# Mutating a nanobody against a DUF2383 domain-containing protein from Burkholderiales

Target: MLQHREIKKRFARIEREIEEAEIGCRSDATLPQQLKDCVMRWKRNSDEMKSLLDTENFARVAEYVDNMEQIGEQAETALRANVGVDDNLRRSVVHAHSELSYLKKKLH

Starting nanobody, numbered sequentially: QVQLVETGGGLVQPGGSLRLSCTASGFTSDISLLTWYRQAPGKQRELVAVILLLLNLTNYTDSVRGRFTISRDNTKNMVYLQMNSLKPEDTAVYYCNVNRRSSWGQGTQVTVSS

All structures and effects on binding here are computed from a model's assessment of the interface, not measured.

## Leu53Gly and Leu57Phe

With glycine in place of Leu53 and phenylalanine in place of Leu57, both in CDR2, predicted binding is improved. Position 53 hydrogen-bonds to target Glu48 through its backbone, which glycine can still do, and Phe57 rests against target Arg60 as leucine did.

Elsewhere, binder Ser32 trades its contact with target Arg44 for a hydrogen bond to Glu48, framework Leu47 reaches target Thr55, and binder Asp30 loses its salt bridge to Arg44. Neither mutation can be credited alone, and both enter the template.

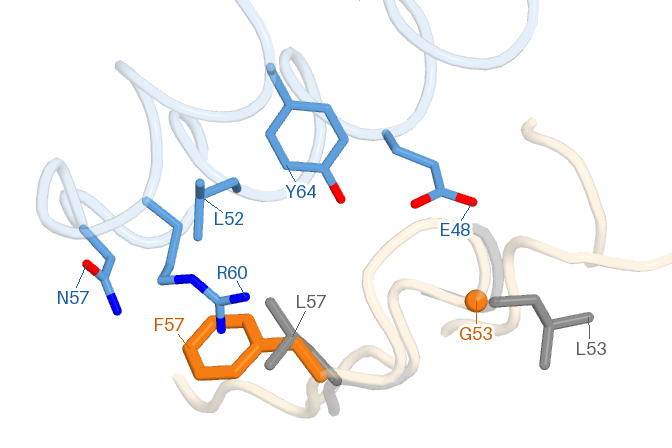
Leu53Gly and Leu57Phe near target Glu48 and Arg60, with old side chains gray, new ones orange and target residues blue. Each close-up shows one of several predicted models, with close polar atoms joined by dashes; the text follows the consensus of the predictions, so the two can differ.

## Gly53Asp and Leu54Ile

Aspartate in place of Gly53, with isoleucine in place of Leu54, ranks better. Both positions keep their backbone hydrogen bonds to target Glu48. Ile54 still packs against target Arg44, Asn45 and Glu48, and both it and binder Phe57 now reach target Tyr64. That added packing may outweigh the repulsion expected between Asp53 and Glu48. This candidate becomes the template.

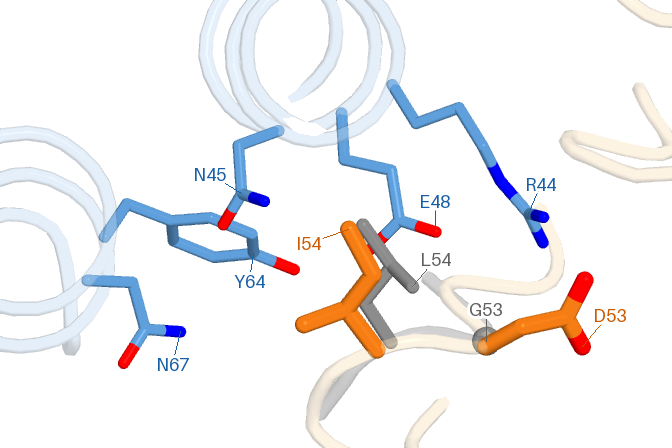
Gly53Asp and Leu54Ile beside target Arg44, Glu48 and Tyr64.

## Leu52Val and Leu55Phe

Valine in place of Leu52 and phenylalanine in place of Leu55 sharply reduce predicted binding. In CDR2, Val52 still touches target Glu48 and the target's own Leu52, but position 55 loses target Arg60, and binder Phe57 leaves target Tyr64. Hydrophobic character is preserved, so shape is the likelier problem.

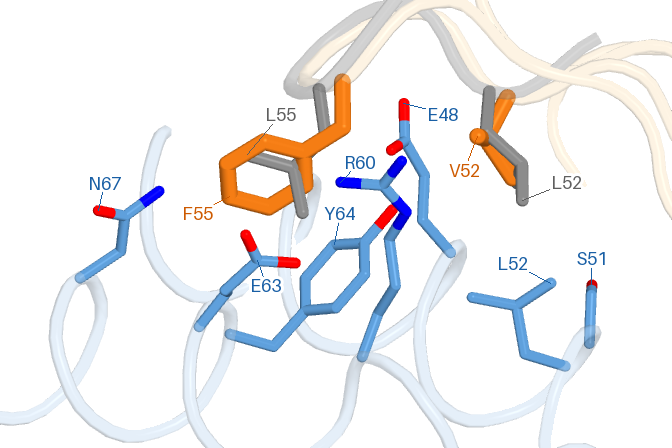
Leu52Val and Leu55Phe facing target Leu52, Arg60 and Tyr64.

## Ser32Gln and Leu52Arg

The candidate with glutamine in place of Ser32 and arginine in place of Leu52 ranks far worse. In the template, CDR1's Ser32 only grazes target Arg44, while Leu52 lies against a target helix. Arginine might seem to suit target Glu48 there, but it would also put charge beside target Leu52. No reliable pose emerges to check this.

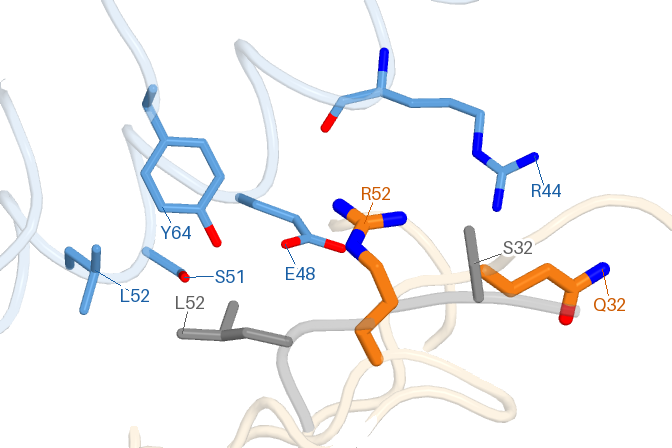
Ser32Gln and Leu52Arg overlaid on the template's pose, near target Arg44, Glu48 and Leu52.

## Phe57Gln and Arg100Asn

Glutamine in place of Phe57, plus asparagine in place of Arg100, reduces predicted binding. Position 57 exchanges packing against target Leu52, Arg60 and Tyr64 for a hydrogen bond to Arg60. In CDR3, position 100 gives up a salt bridge to target Asp47 and contact with target Lys50. From this pair alone, either loss could be responsible.

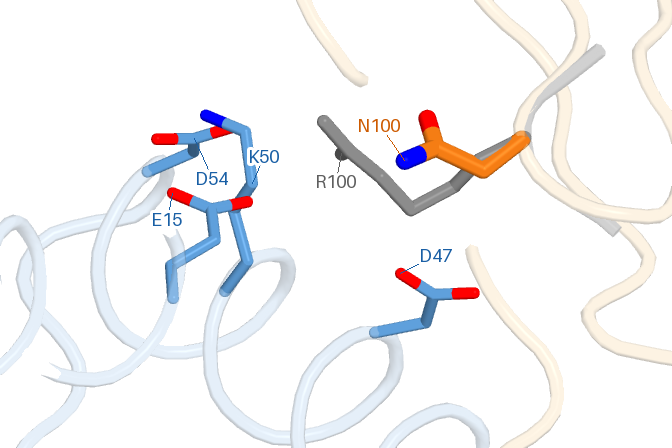
Arg100Asn near target Asp47 and Lys50.

## Asn99His and Arg100Asn

With histidine in place of Asn99 and asparagine in place of Arg100, the nanobody ranks worse. His99 packs against and hydrogen-bonds to target Asp47, which Asn99 only brushed, and binder Asp30 regains its salt bridge to target Arg44. Asn100, however, has no lasting contact, and the new polar interactions bring no net benefit.

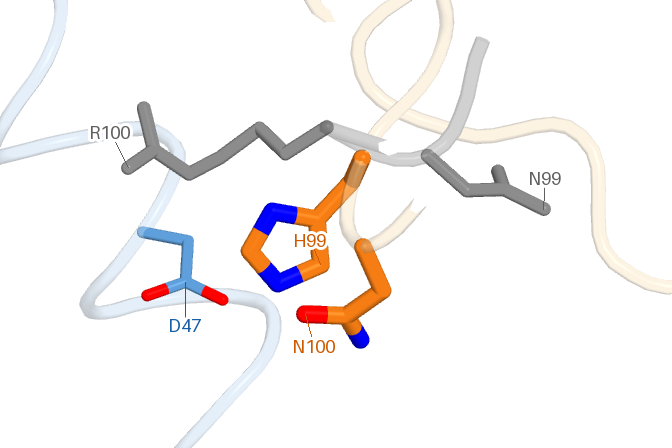
Asn99His and Arg100Asn by target Asp47, with the template overlaid on the new pose.

## Arg100Asn

On its own, asparagine in place of Arg100 leaves predicted binding essentially unchanged. The shorter, neutral side chain hardly reaches target Asp47, so the salt bridge appears dispensable, as exposed ones often are. This points to Gln57 and His99 as the liabilities in the previous two candidates, at least alongside Asn100. The template keeps arginine.

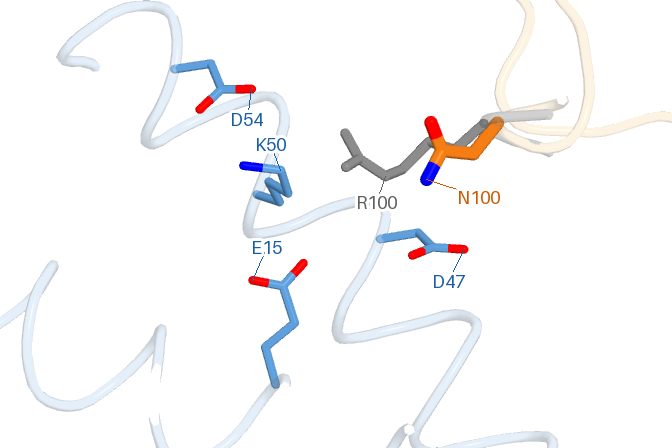
Arg100Asn with target Asp47, Lys50 and Asp54.

## Phe57Ser and Arg100Asn

Serine in place of Phe57, again with asparagine in place of Arg100, ranks about level with the template. Ser57 only skims target Arg60, and binder Leu52 loses target Leu52, while Asn100 hydrogen-bonds to target Asp47. The ring at 57 thus seems optional here, and the contacts do not explain why serine fares better than glutamine. Neither mutation is kept.

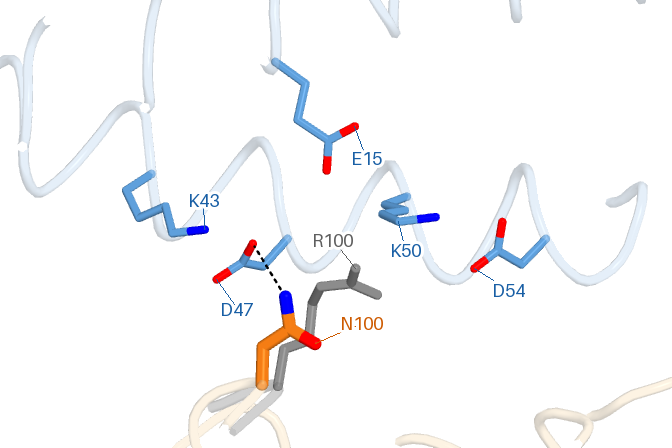
Arg100Asn among target Lys43, Asp47 and Lys50.

## Leu52Val and Leu55Ile

With valine in place of Leu52 and isoleucine in place of Leu55, predicted binding is greatly reduced. The template's leucines cover target Glu48, Leu52, Arg60, Glu63 and Tyr64, across two helices. Both replacements branch closer to the backbone and may fit that surface poorly, though the pose is too uncertain to tell.

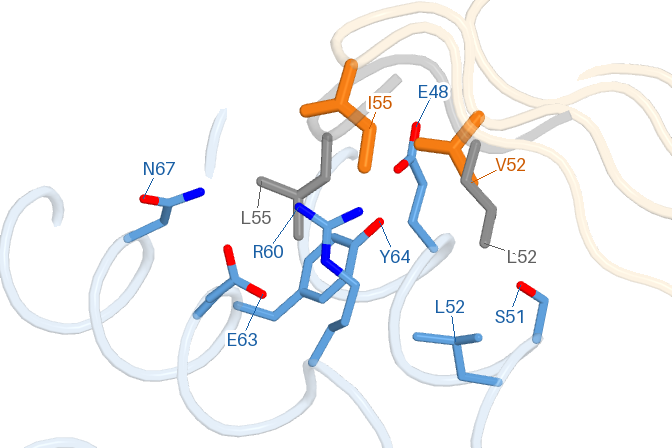
Leu52Val and Leu55Ile overlaid on the template's pose, near target Glu48, Leu52 and Tyr64.

## Leu33Arg

Arginine in place of Leu33, in CDR1, ranks much worse. Leucine lies against target Asp47 and Glu48, so a positive charge looks attractive, yet the model finds no convincing pose. Acidic side chains also have nonpolar stems, and a compact hydrophobic residue probably suits these better.

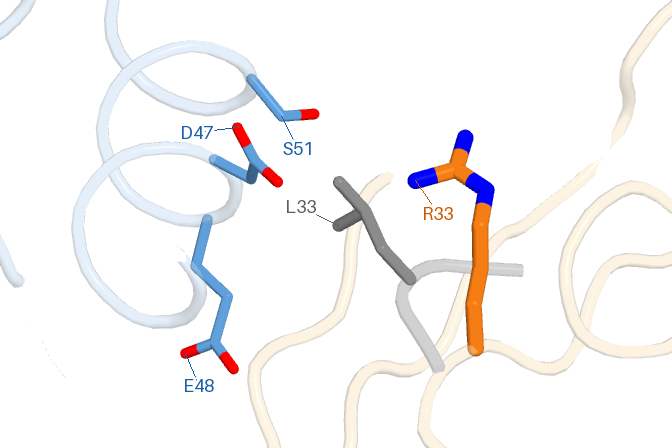
Leu33Arg beside target Asp47, Glu48 and Ser51.

## Leu33Phe

Phenylalanine in place of Leu33 reduces predicted binding, though less than arginine does. The ring keeps target Asp47 and Glu48 and adds Ser51, while binder Arg100 gains a salt bridge to target Glu15. These gains do not explain the drop, but both results at 33 would fit a site sized for leucine.

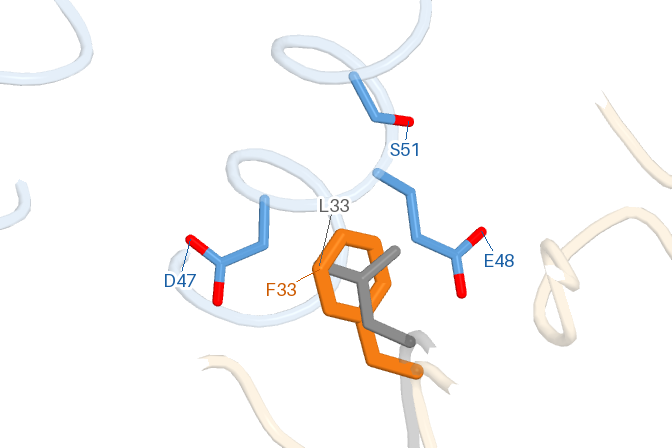
Leu33Phe beside target Asp47, Glu48 and Ser51.

## Leu52Ile and Ile54Tyr

Combining isoleucine in place of Leu52 with tyrosine in place of Ile54 ranks far worse. The complex cannot be placed with confidence. Tyrosine may crowd the space Ile54 fills between target Arg44, Asn45, Glu48 and Tyr64, or altered branching at 52 may disturb the neighboring packing.

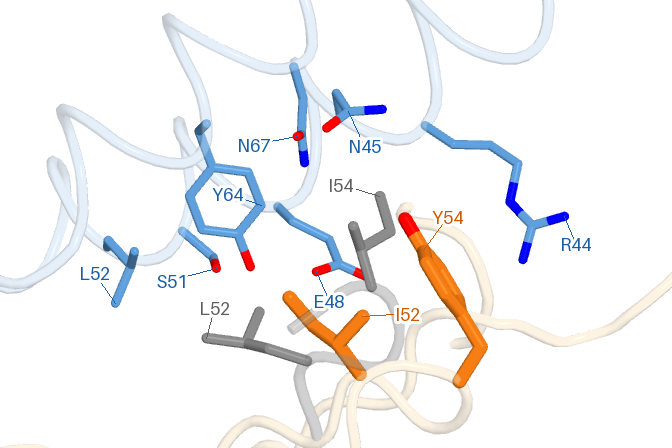
Leu52Ile and Ile54Tyr overlaid on the template's pose, near target Asn45, Glu48 and Tyr64.

## Thr58Asp

Aspartate in place of Thr58 improves predicted binding. Neither residue at this CDR2 position touches the target consistently, so the contacts offer no explanation. An effect on loop conformation or longer-range electrostatics is possible. Asp58 joins the template.

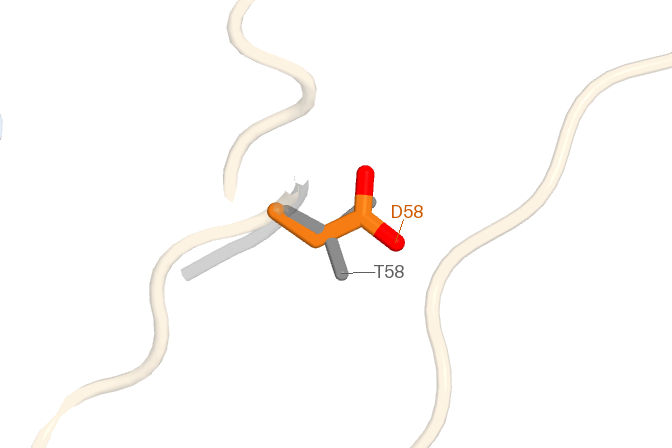
Thr58Asp, with no target residue near enough to draw.

## Leu52Phe and Leu55Met

With phenylalanine in place of Leu52 and methionine in place of Leu55, predicted binding is strongly reduced. Phe52 adds contact with target Ser51, but framework Leu47 loses it. Met55 misses target Arg60, and binder Ile54 and Phe57 both leave target Tyr64. The pair seems to unsettle the surrounding packing, and new polar contacts from binder Arg100 do not compensate.

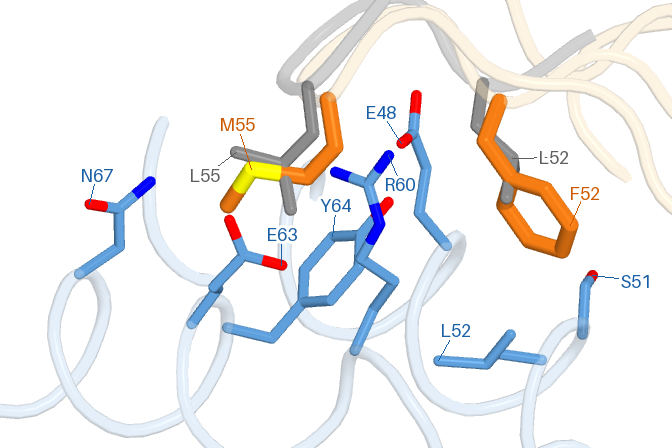
Leu52Phe and Leu55Met facing target Ser51, Arg60 and Tyr64.

## Leu52Ser and Leu55Phe

Serine in place of Leu52, paired with phenylalanine in place of Leu55, ranks much worse and yields no dependable pose. Serine offers little nonpolar surface to target Leu52, and the ring may fit awkwardly by target Arg60 and Tyr64. Either could contribute.

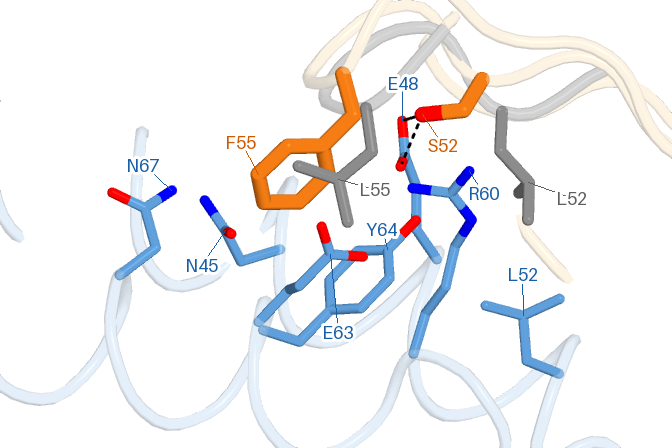
Leu52Ser and Leu55Phe near target Leu52, Arg60 and Tyr64.

## Phe57Tyr and Asn59Ile

Tyrosine in place of Phe57 and isoleucine in place of Asn59 greatly reduce predicted binding. Binder Asn59 hydrogen-bonds to target Thr55 and Asn57, where a helix gives way to a loop. Isoleucine packs there but cannot make those bonds. Tyr57 bonds to target Asn57 instead, while losing target Leu52 and Tyr64. Since serine was tolerated at 57, suspicion leans toward Ile59, although it is not tested alone.

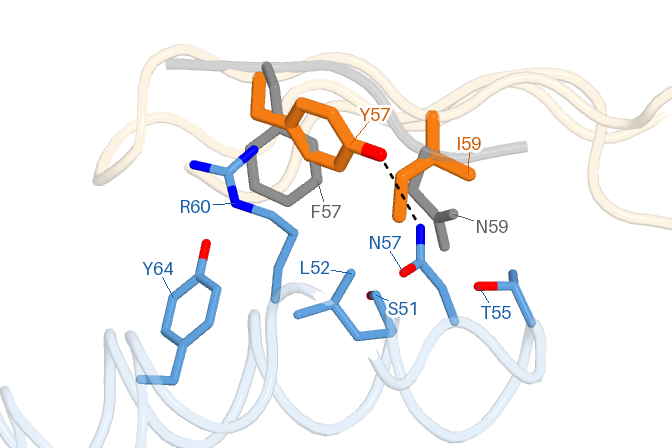
Phe57Tyr and Asn59Ile by target Thr55, Asn57 and Arg60.

## Ile54Leu and Phe57Leu

Restoring leucine in place of both Ile54 and Phe57 ranks far worse. Leu54 keeps isoleucine's partners, whereas Leu57 loses target Leu52 and Tyr64 and scarcely meets Arg60. A new salt bridge from binder Asp53 to target Arg44 does not rescue it. Lost packing at 57 is an incomplete explanation given the serine result, so shape at 54 may matter too.

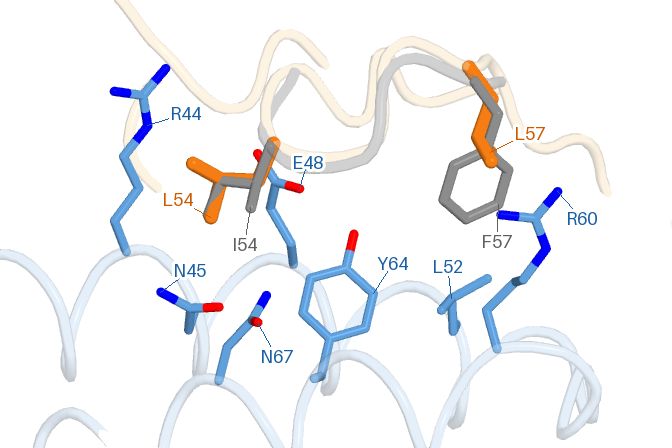
Ile54Leu and Phe57Leu among target Arg44, Arg60 and Tyr64.

## What this target wants from a binder

The best design is the Thr58Asp candidate, which carries Asp53, Ile54, Phe57 and Asp58. It ranks far better than the starting nanobody, and its interface is confidently predicted.

Final sequence: QVQLVETGGGLVQPGGSLRLSCTASGFTSDISLLTWYRQAPGKQRELVAVILDILNFDNYTDSVRGRFTISRDNTKNMVYLQMNSLKPEDTAVYYCNVNRRSSWGQGTQVTVSS

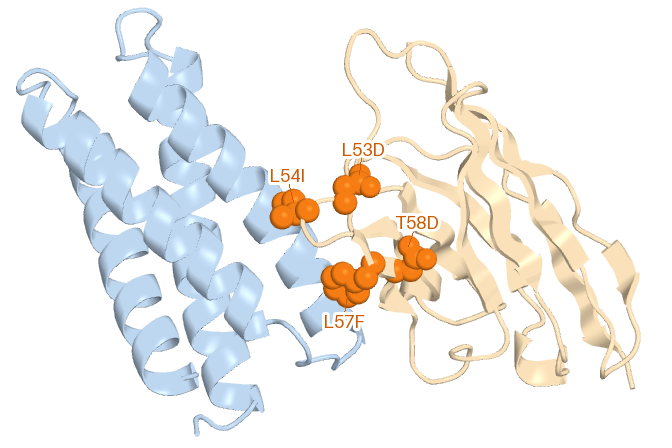
The final complex, with the target pale blue, the binder pale orange and the mutated side chains as orange spheres.

The predictions favor a closely fitted hydrophobic CDR2 over target Glu48, Leu52, Arg60 and Tyr64. On the binder, that means leucine at 52 and 55, isoleucine at 54 paired with phenylalanine at 57, and backbone hydrogen bonds from 53 and 54 to target Glu48. Every candidate that replaces binder Leu52 ranks far worse, although each carries a second mutation, and Leu55 is only ever changed alongside it.

Around this core, they favor leucine at 33, a hydrogen-bonding asparagine at 59 and aspartate at 58, with framework Leu47 resting against target Ser51 and Thr55. Binder position 100 tolerates asparagine, alone or with serine at 57. The predictions argue against arginine or extra bulk at 33, against reshaping the 52 and 55 pair, and against treating hydrophobic side chains as interchangeable.